The target is an RNA polymerase alpha subunit C-terminal domain-containing protein from Eubacteriales.

Target sequence: MNIDILLKKLAKPAQRAIENEGITTMEQLSRYSEKEFSELHGIGKNAMNIIKEIMSENDVAFSDKK

Starting nanobody, numbered sequentially: QVQLQESGGGLVQAGGSLRLSCAAAGRTDSLRVTGWFRQAPGKEREFVGTMELDNGRTYYADSVKGRFIISRDNAKNTVYLQMNSLKPEDTAVYYCAATSRPLLTEKTADYWGQGTQVTVSS

Every structure and outcome here comes from a prediction model, and nothing has been measured.

## Mutant 1

In the binder's CDR3, R101 forms a salt bridge with target E21, P102 rests on target Y32, and L103 lies against target I23, Q28, R31 and Y32. What does R101->F + P102->R + L103->F do?

Predicted binding is greatly reduced, and the model cannot place the binder reliably. Lost charge pairing, a looser loop and extra bulk could each contribute.

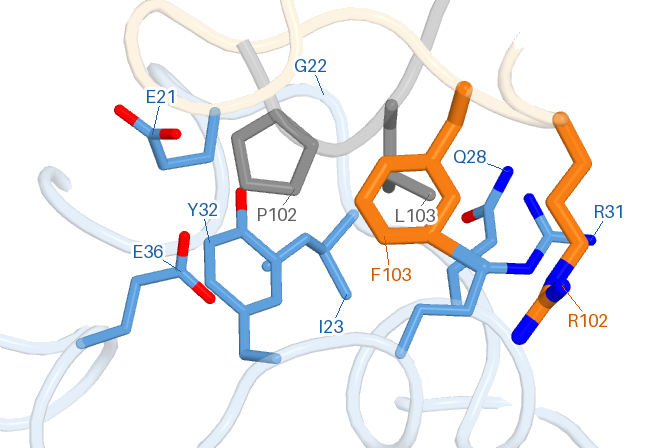
L103->F and P102->R near target E21, Q28, R31 and Y32, with old side chains gray, new ones orange and target residues blue. Only one of the repeated predictions is pictured each time, with dashes for its possible hydrogen bonds; the text counts only contacts that most of the models share.

## Mutant 2

Binder R32 in CDR1 pairs with target E36. In CDR2, D54 grazes target K65 and N55 has no lasting partner. How does R32->K + D54->S + N55->D fare?

Predicted binding is essentially unchanged, so the parent stays. Lysine keeps the salt bridge, D55 takes over the faint K65 contact, and binder R57 gains a hydrogen bond to target S63. The charges seem largely just rearranged.

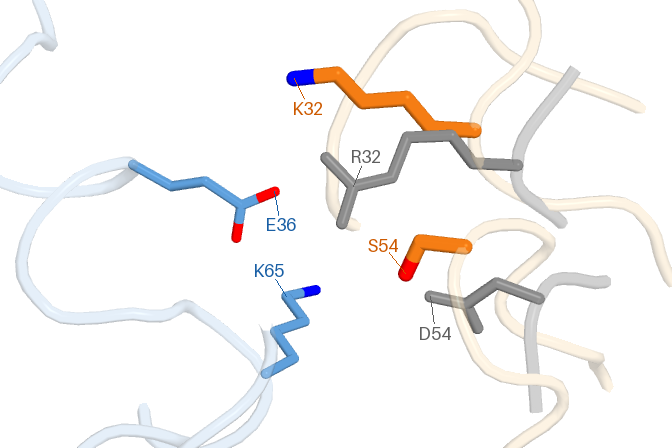
R32->K and D54->S with target E36 and K65.

## Mutant 3

Binder L103 touches target I23, Q28, R31 and Y32. What follows from L103->I?

It outperforms in silico and becomes the parent. Isoleucine keeps Q28, R31 and Y32 but leaves I23, so added contact is not the explanation. Its branching near the backbone may steady the loop.

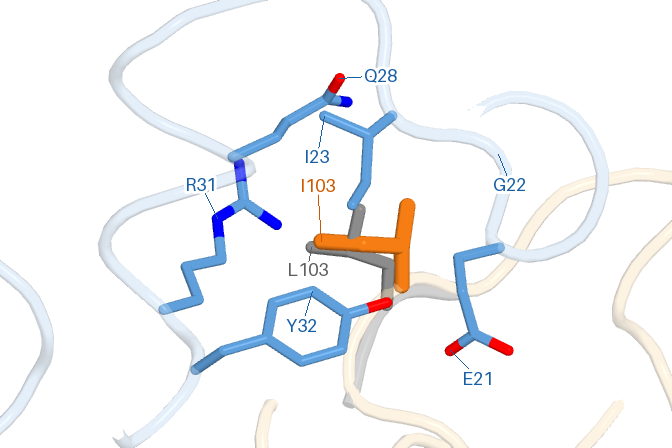
L103->I among target I23, Q28, R31 and Y32.

## Mutant 4

Binder Y59 in CDR2 leans on target R31, and T105 brushes target G22. R101 pairs with target E21 and hydrogen-bonds to the target backbone at N20. What about Y59->F + R101->L + T105->M?

The calculation strongly disfavors it and finds no dependable pose. Leucine can make neither of arginine's polar interactions, a plausible cause, though the other replacements may contribute.

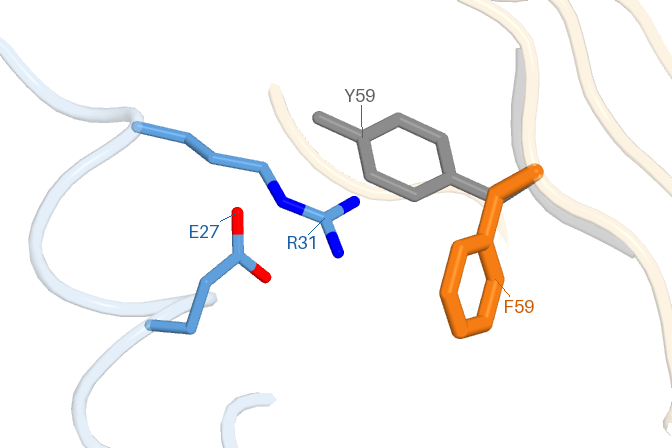
Y59->F, laid onto the parent's pose, beside target E27 and R31.

## Mutant 5

Binder E52 in CDR2 just reaches target R31, R101 holds target N20 and E21, and I103 meets target Q28, R31 and Y32. What comes of E52->W + R101->H + I103->K?

The result is a large predicted loss, with the placement uncertain. Histidine is mostly uncharged, tryptophan is bulky, and lysine brings positive charge near R31. Any of these might be responsible.

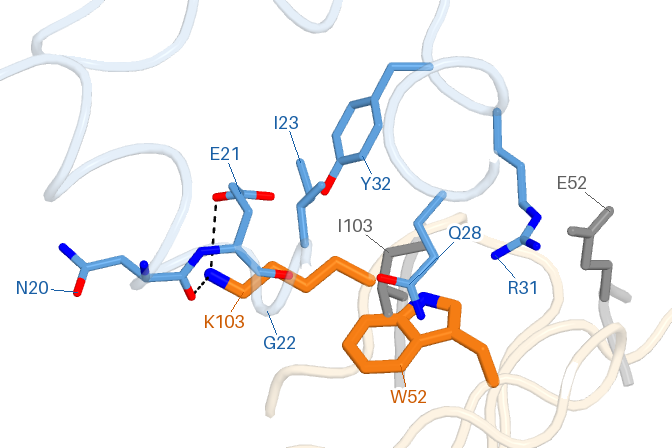
I103->K and E52->W near target Q28, R31 and Y32.

## Mutant 6

Binder Y59 covers target R31, while R101 reaches target N20 and E21. How does Y59->N + R101->S compare?

It is predicted to bind worse, and no convincing complex emerges. These smaller polar residues presumably replace neither the ring's surface nor arginine's reach and charge.

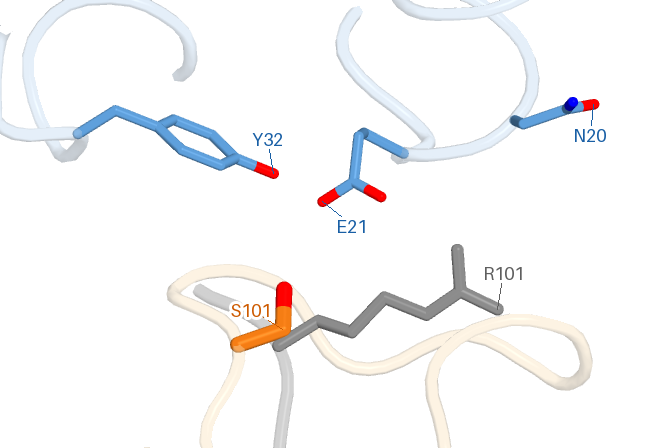
R101->S with target N20, E21 and Y32.

## Mutant 7

Binder P102 sits against target Y32. What is the effect of P102->M?

This mutant underperforms in silico, and its docking is unresolved. Proline restricts the backbone, so in this parent it may hold CDR3 in a useful shape.

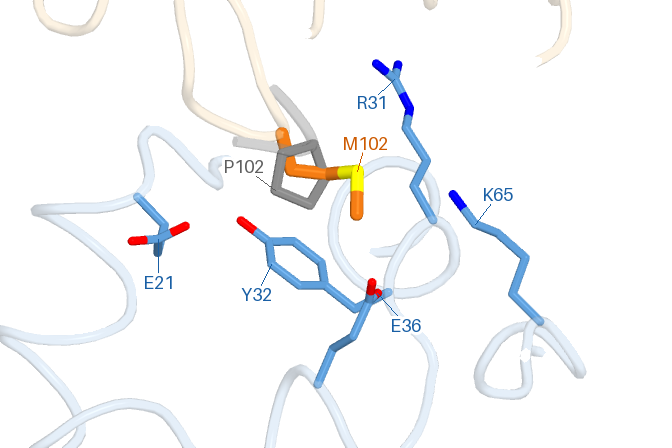
P102->M near target E21, R31, Y32 and E36.

## Mutant 8

Binder R101 engages target N20 and E21, and I103 contacts target Q28, R31 and Y32. What does R101->N + I103->D bring?

Predicted binding falls sharply, leaving no trustworthy pose. The pair removes a cation and adds an anion near acidic E21, which probably suits this surface poorly.

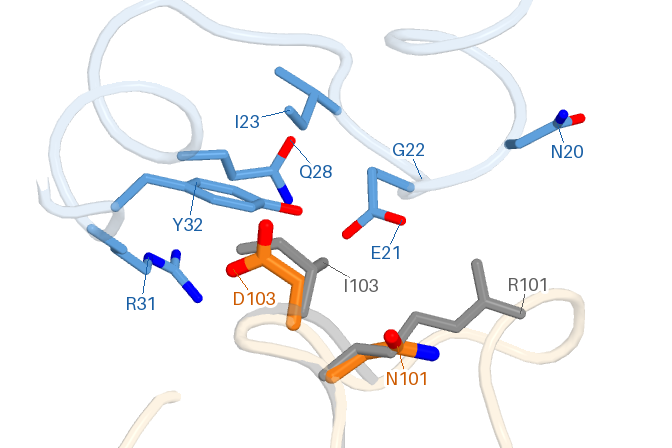
I103->D and R101->N, laid onto the parent's pose, near target E21, R31 and Y32.

## Mutant 9

Binder Y59 touches target R31, R101 bonds to target N20 and E21, and T105 skims target G22. How does Y59->I + R101->T + T105->V do?

It is disfavored by the calculation, which settles on no clear arrangement. Losing the charge at 101 is again a suspect, but that replacement is not isolated.

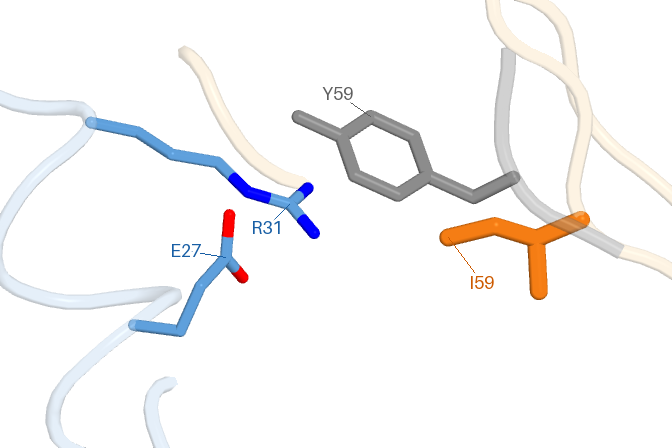
Y59->I beside target E27 and R31.

## Mutant 10

Binder R32 pairs with target E36 and hydrogen-bonds to the backbone of target R31. What does R32->K do alone?

Predicted binding is reduced. Lysine holds no lasting contact and the binder shifts, bringing P102 against target E36 and T105 against target E21 and G22. Lysine kept the salt bridge in mutant 2, so it may simply be a less dependable anchor than arginine, with its broader bonding group.

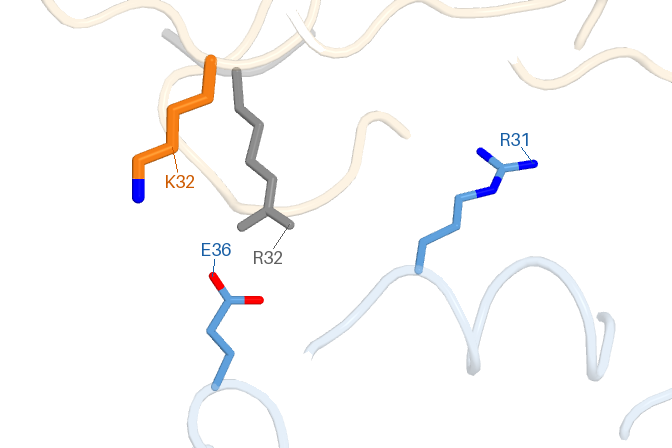
R32->K with target R31 and E36.

## Mutant 11

Binder T50 in CDR2 has no regular target partner, while R101 contacts target N20 and E21. What happens with T50->E + R101->K?

This is a large predicted gain, and both replacements are carried forward. E50 forms a salt bridge with target R31, and K101 keeps the one with E21 while releasing N20. Binder D54 now pairs with target K65, Y59 meets target E27, and P102 meets target R31. The new charge pair at 50 is a likely contributor, though it is not tested alone.

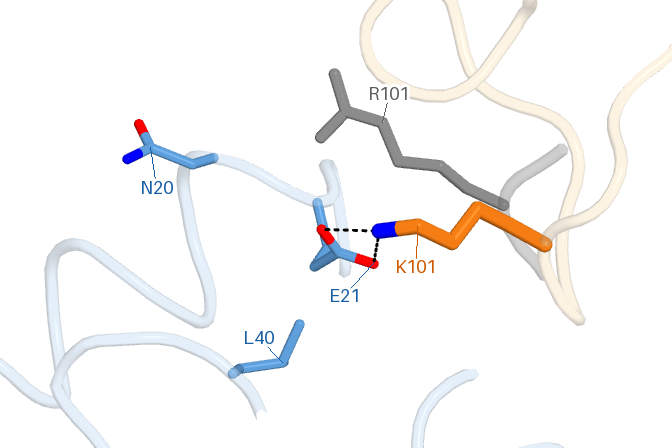
R101->K with target N20, E21 and L40.

## Mutant 12

In this parent, binder P102 lies against target R31 and Y32. How does P102->M fare here?

It is predicted to bind much worse. Methionine keeps those partners and K101 gains packing against target E21, but binder I103 loses target I23. Hydrogen bonds also vanish from binder Y59 to target E27 and from binder T105 to the E21 backbone. The replacement seems to unsettle the surrounding interface.

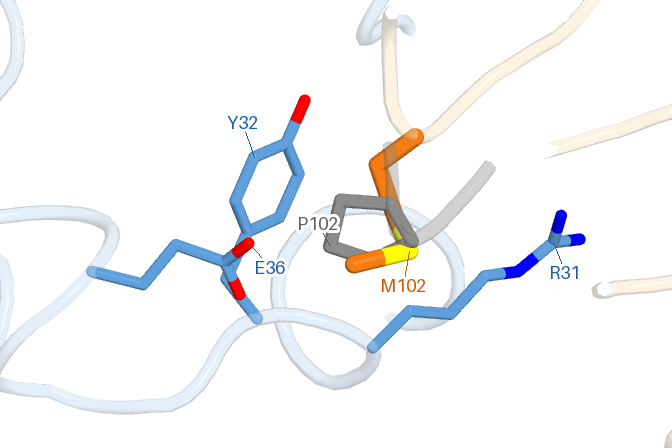
P102->M near target R31, Y32 and E36.

## Mutant 13

Binder I103 nestles among target I23, Q28, R31 and Y32. What does I103->D do by itself?

It underperforms badly in silico, with no credible binding mode. Despite the nearby R31, this site appears to need nonpolar surface, and burying a carboxylate there would be costly.

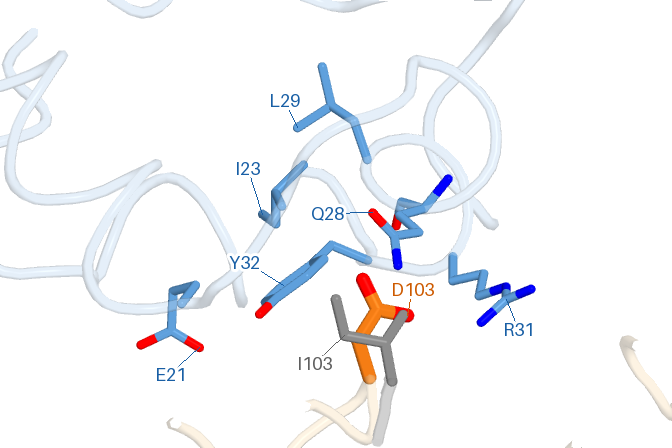
I103->D among target I23, Q28, R31 and Y32.

## Mutant 14

Binder E52 makes only glancing contact with target R31. What is the outcome of E52->Y?

The calculation strongly disfavors it. Tyrosine does settle against R31, while binder K107 loses its packing with target E21. These contacts hardly explain so large a drop, though the ring may be too bulky here.

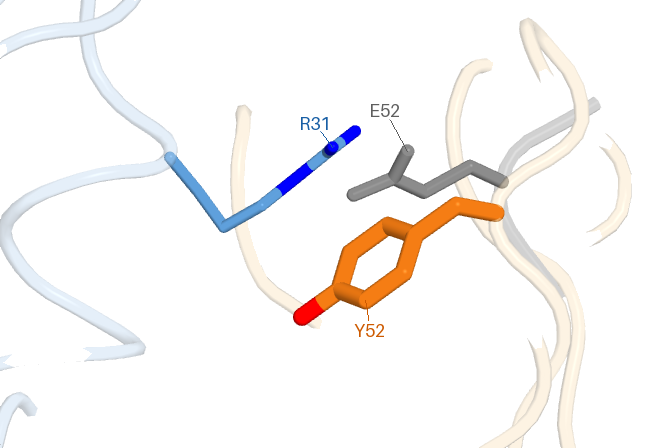
E52->Y beside target R31.

## Mutant 15

Binder E52 grazes target R31, D54 pairs with target K65, and P102 rests on target R31 and Y32. What does E52->Q + D54->S + P102->M yield?

It is favored by the calculation and becomes the parent. The pose shifts, and Q52 hydrogen-bonds to the R31 backbone while lying against R31 and Y32. M102 spreads across target E21, Y32, E36, F37 and L40, with its backbone hydrogen-bonding to E21 and Y32.

Binder I103 trades Y32 for target G22 and a backbone-to-backbone bond with E21. S54 lets go of K65, and binder Y59 leaves target E27. Methionine alone gave predicted losses, so the CDR2 replacements probably allow a pose in which it fits.

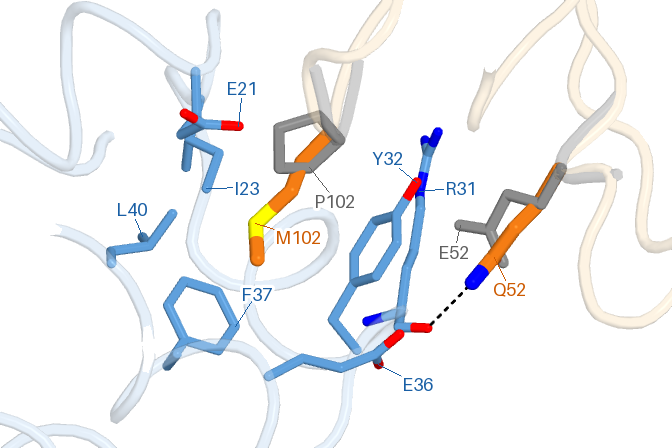
P102->M and E52->Q, with the old binder laid onto the new pose, near target E21, R31, Y32, F37 and L40.

## Mutant 16

Binder K101 now lies alongside target E21. What does K101->R change?

The calculation shows a near tie, and lysine stays. Arginine keeps the E21 contact and adds a hydrogen bond to the target's N20 backbone, while binder R32 switches from target E36 to E21. Either long cation seems acceptable at 101.

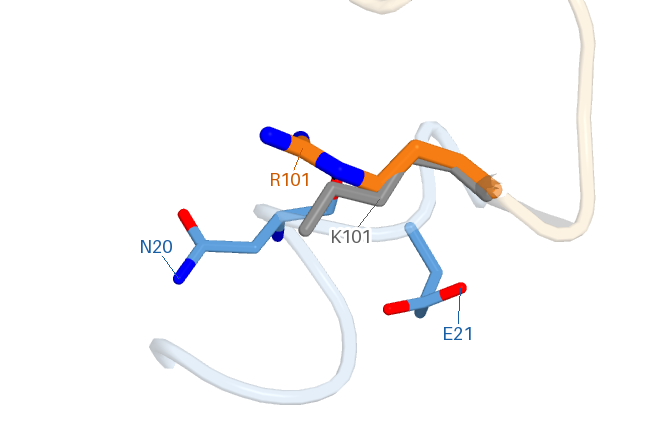
K101->R with target N20 and E21.

## Mutant 17

Binder T108 in CDR3 lightly touches target N20, E21 and G22. How does T108->P compare?

Predicted binding drops steeply, and the pose becomes uncertain. Such light contacts explain little, but proline lacks a backbone NH and may distort the loop.

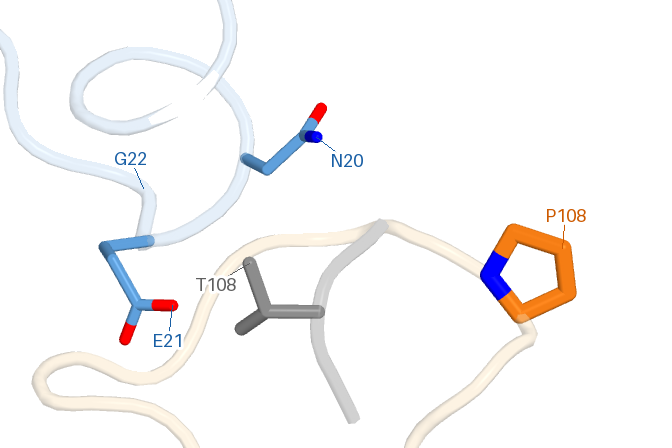
T108->P, laid onto the parent's pose, near target N20, E21 and G22.

## Mutant 18

Binder M102 contacts target E21, Y32, E36, F37 and L40. What about M102->I?

It gives a large predicted loss and cannot be docked with confidence. Shorter, branched isoleucine probably cannot follow methionine's path toward F37 and L40, and may crowd the backbone hydrogen bonds.

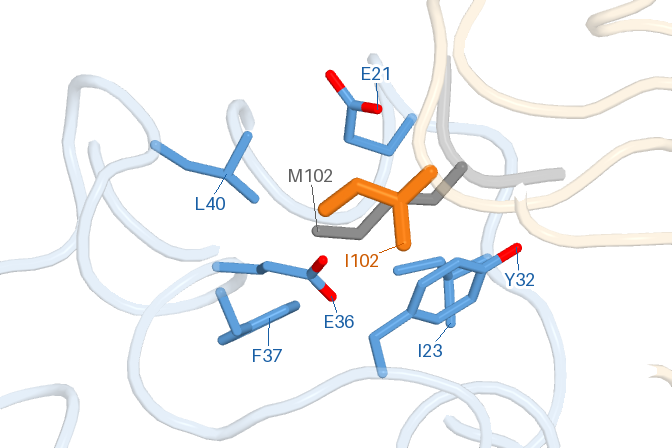
M102->I among target E21, Y32, E36, F37 and L40.

## What the target wants

The best design is mutant 15, carrying T50->E + E52->Q + D54->S + R101->K + P102->M + L103->I. It has a confidently modelled interface and is predicted to bind far better than the start.

Final sequence: QVQLQESGGGLVQAGGSLRLSCAAAGRTDSLRVTGWFRQAPGKEREFVGEMQLSNGRTYYADSVKGRFIISRDNAKNTVYLQMNSLKPEDTAVYYCAATSKMILTEKTADYWGQGTQVTVSS

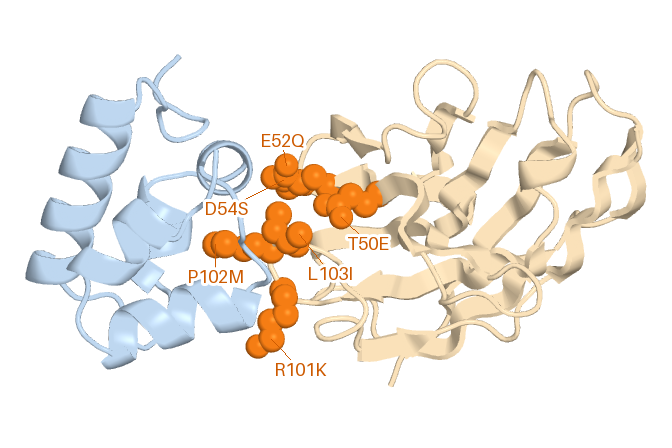
The final complex, with the target pale blue, the binder pale orange and side chains differing from the start as orange spheres.

The predictions favor complementary charges facing the target's helices: binder arginine at 32 for E36, glutamate at 50 for R31, and lysine or arginine at 101 beside E21. Binder Q52 and Y59 add further contact with target R31.

They also favor nonpolar side chains in CDR3. Isoleucine at 103 covers target G22, I23, Q28 and R31. Methionine at 102 reaches target Y32, F37 and L40, but is favored only together with Q52 and S54; otherwise proline does better.

The predictions argue against aspartate at 103, isoleucine at 102, tyrosine at 52 and proline at 108. Every mutant lacking lysine or arginine at 101 also underperforms in silico, although each carries other replacements too.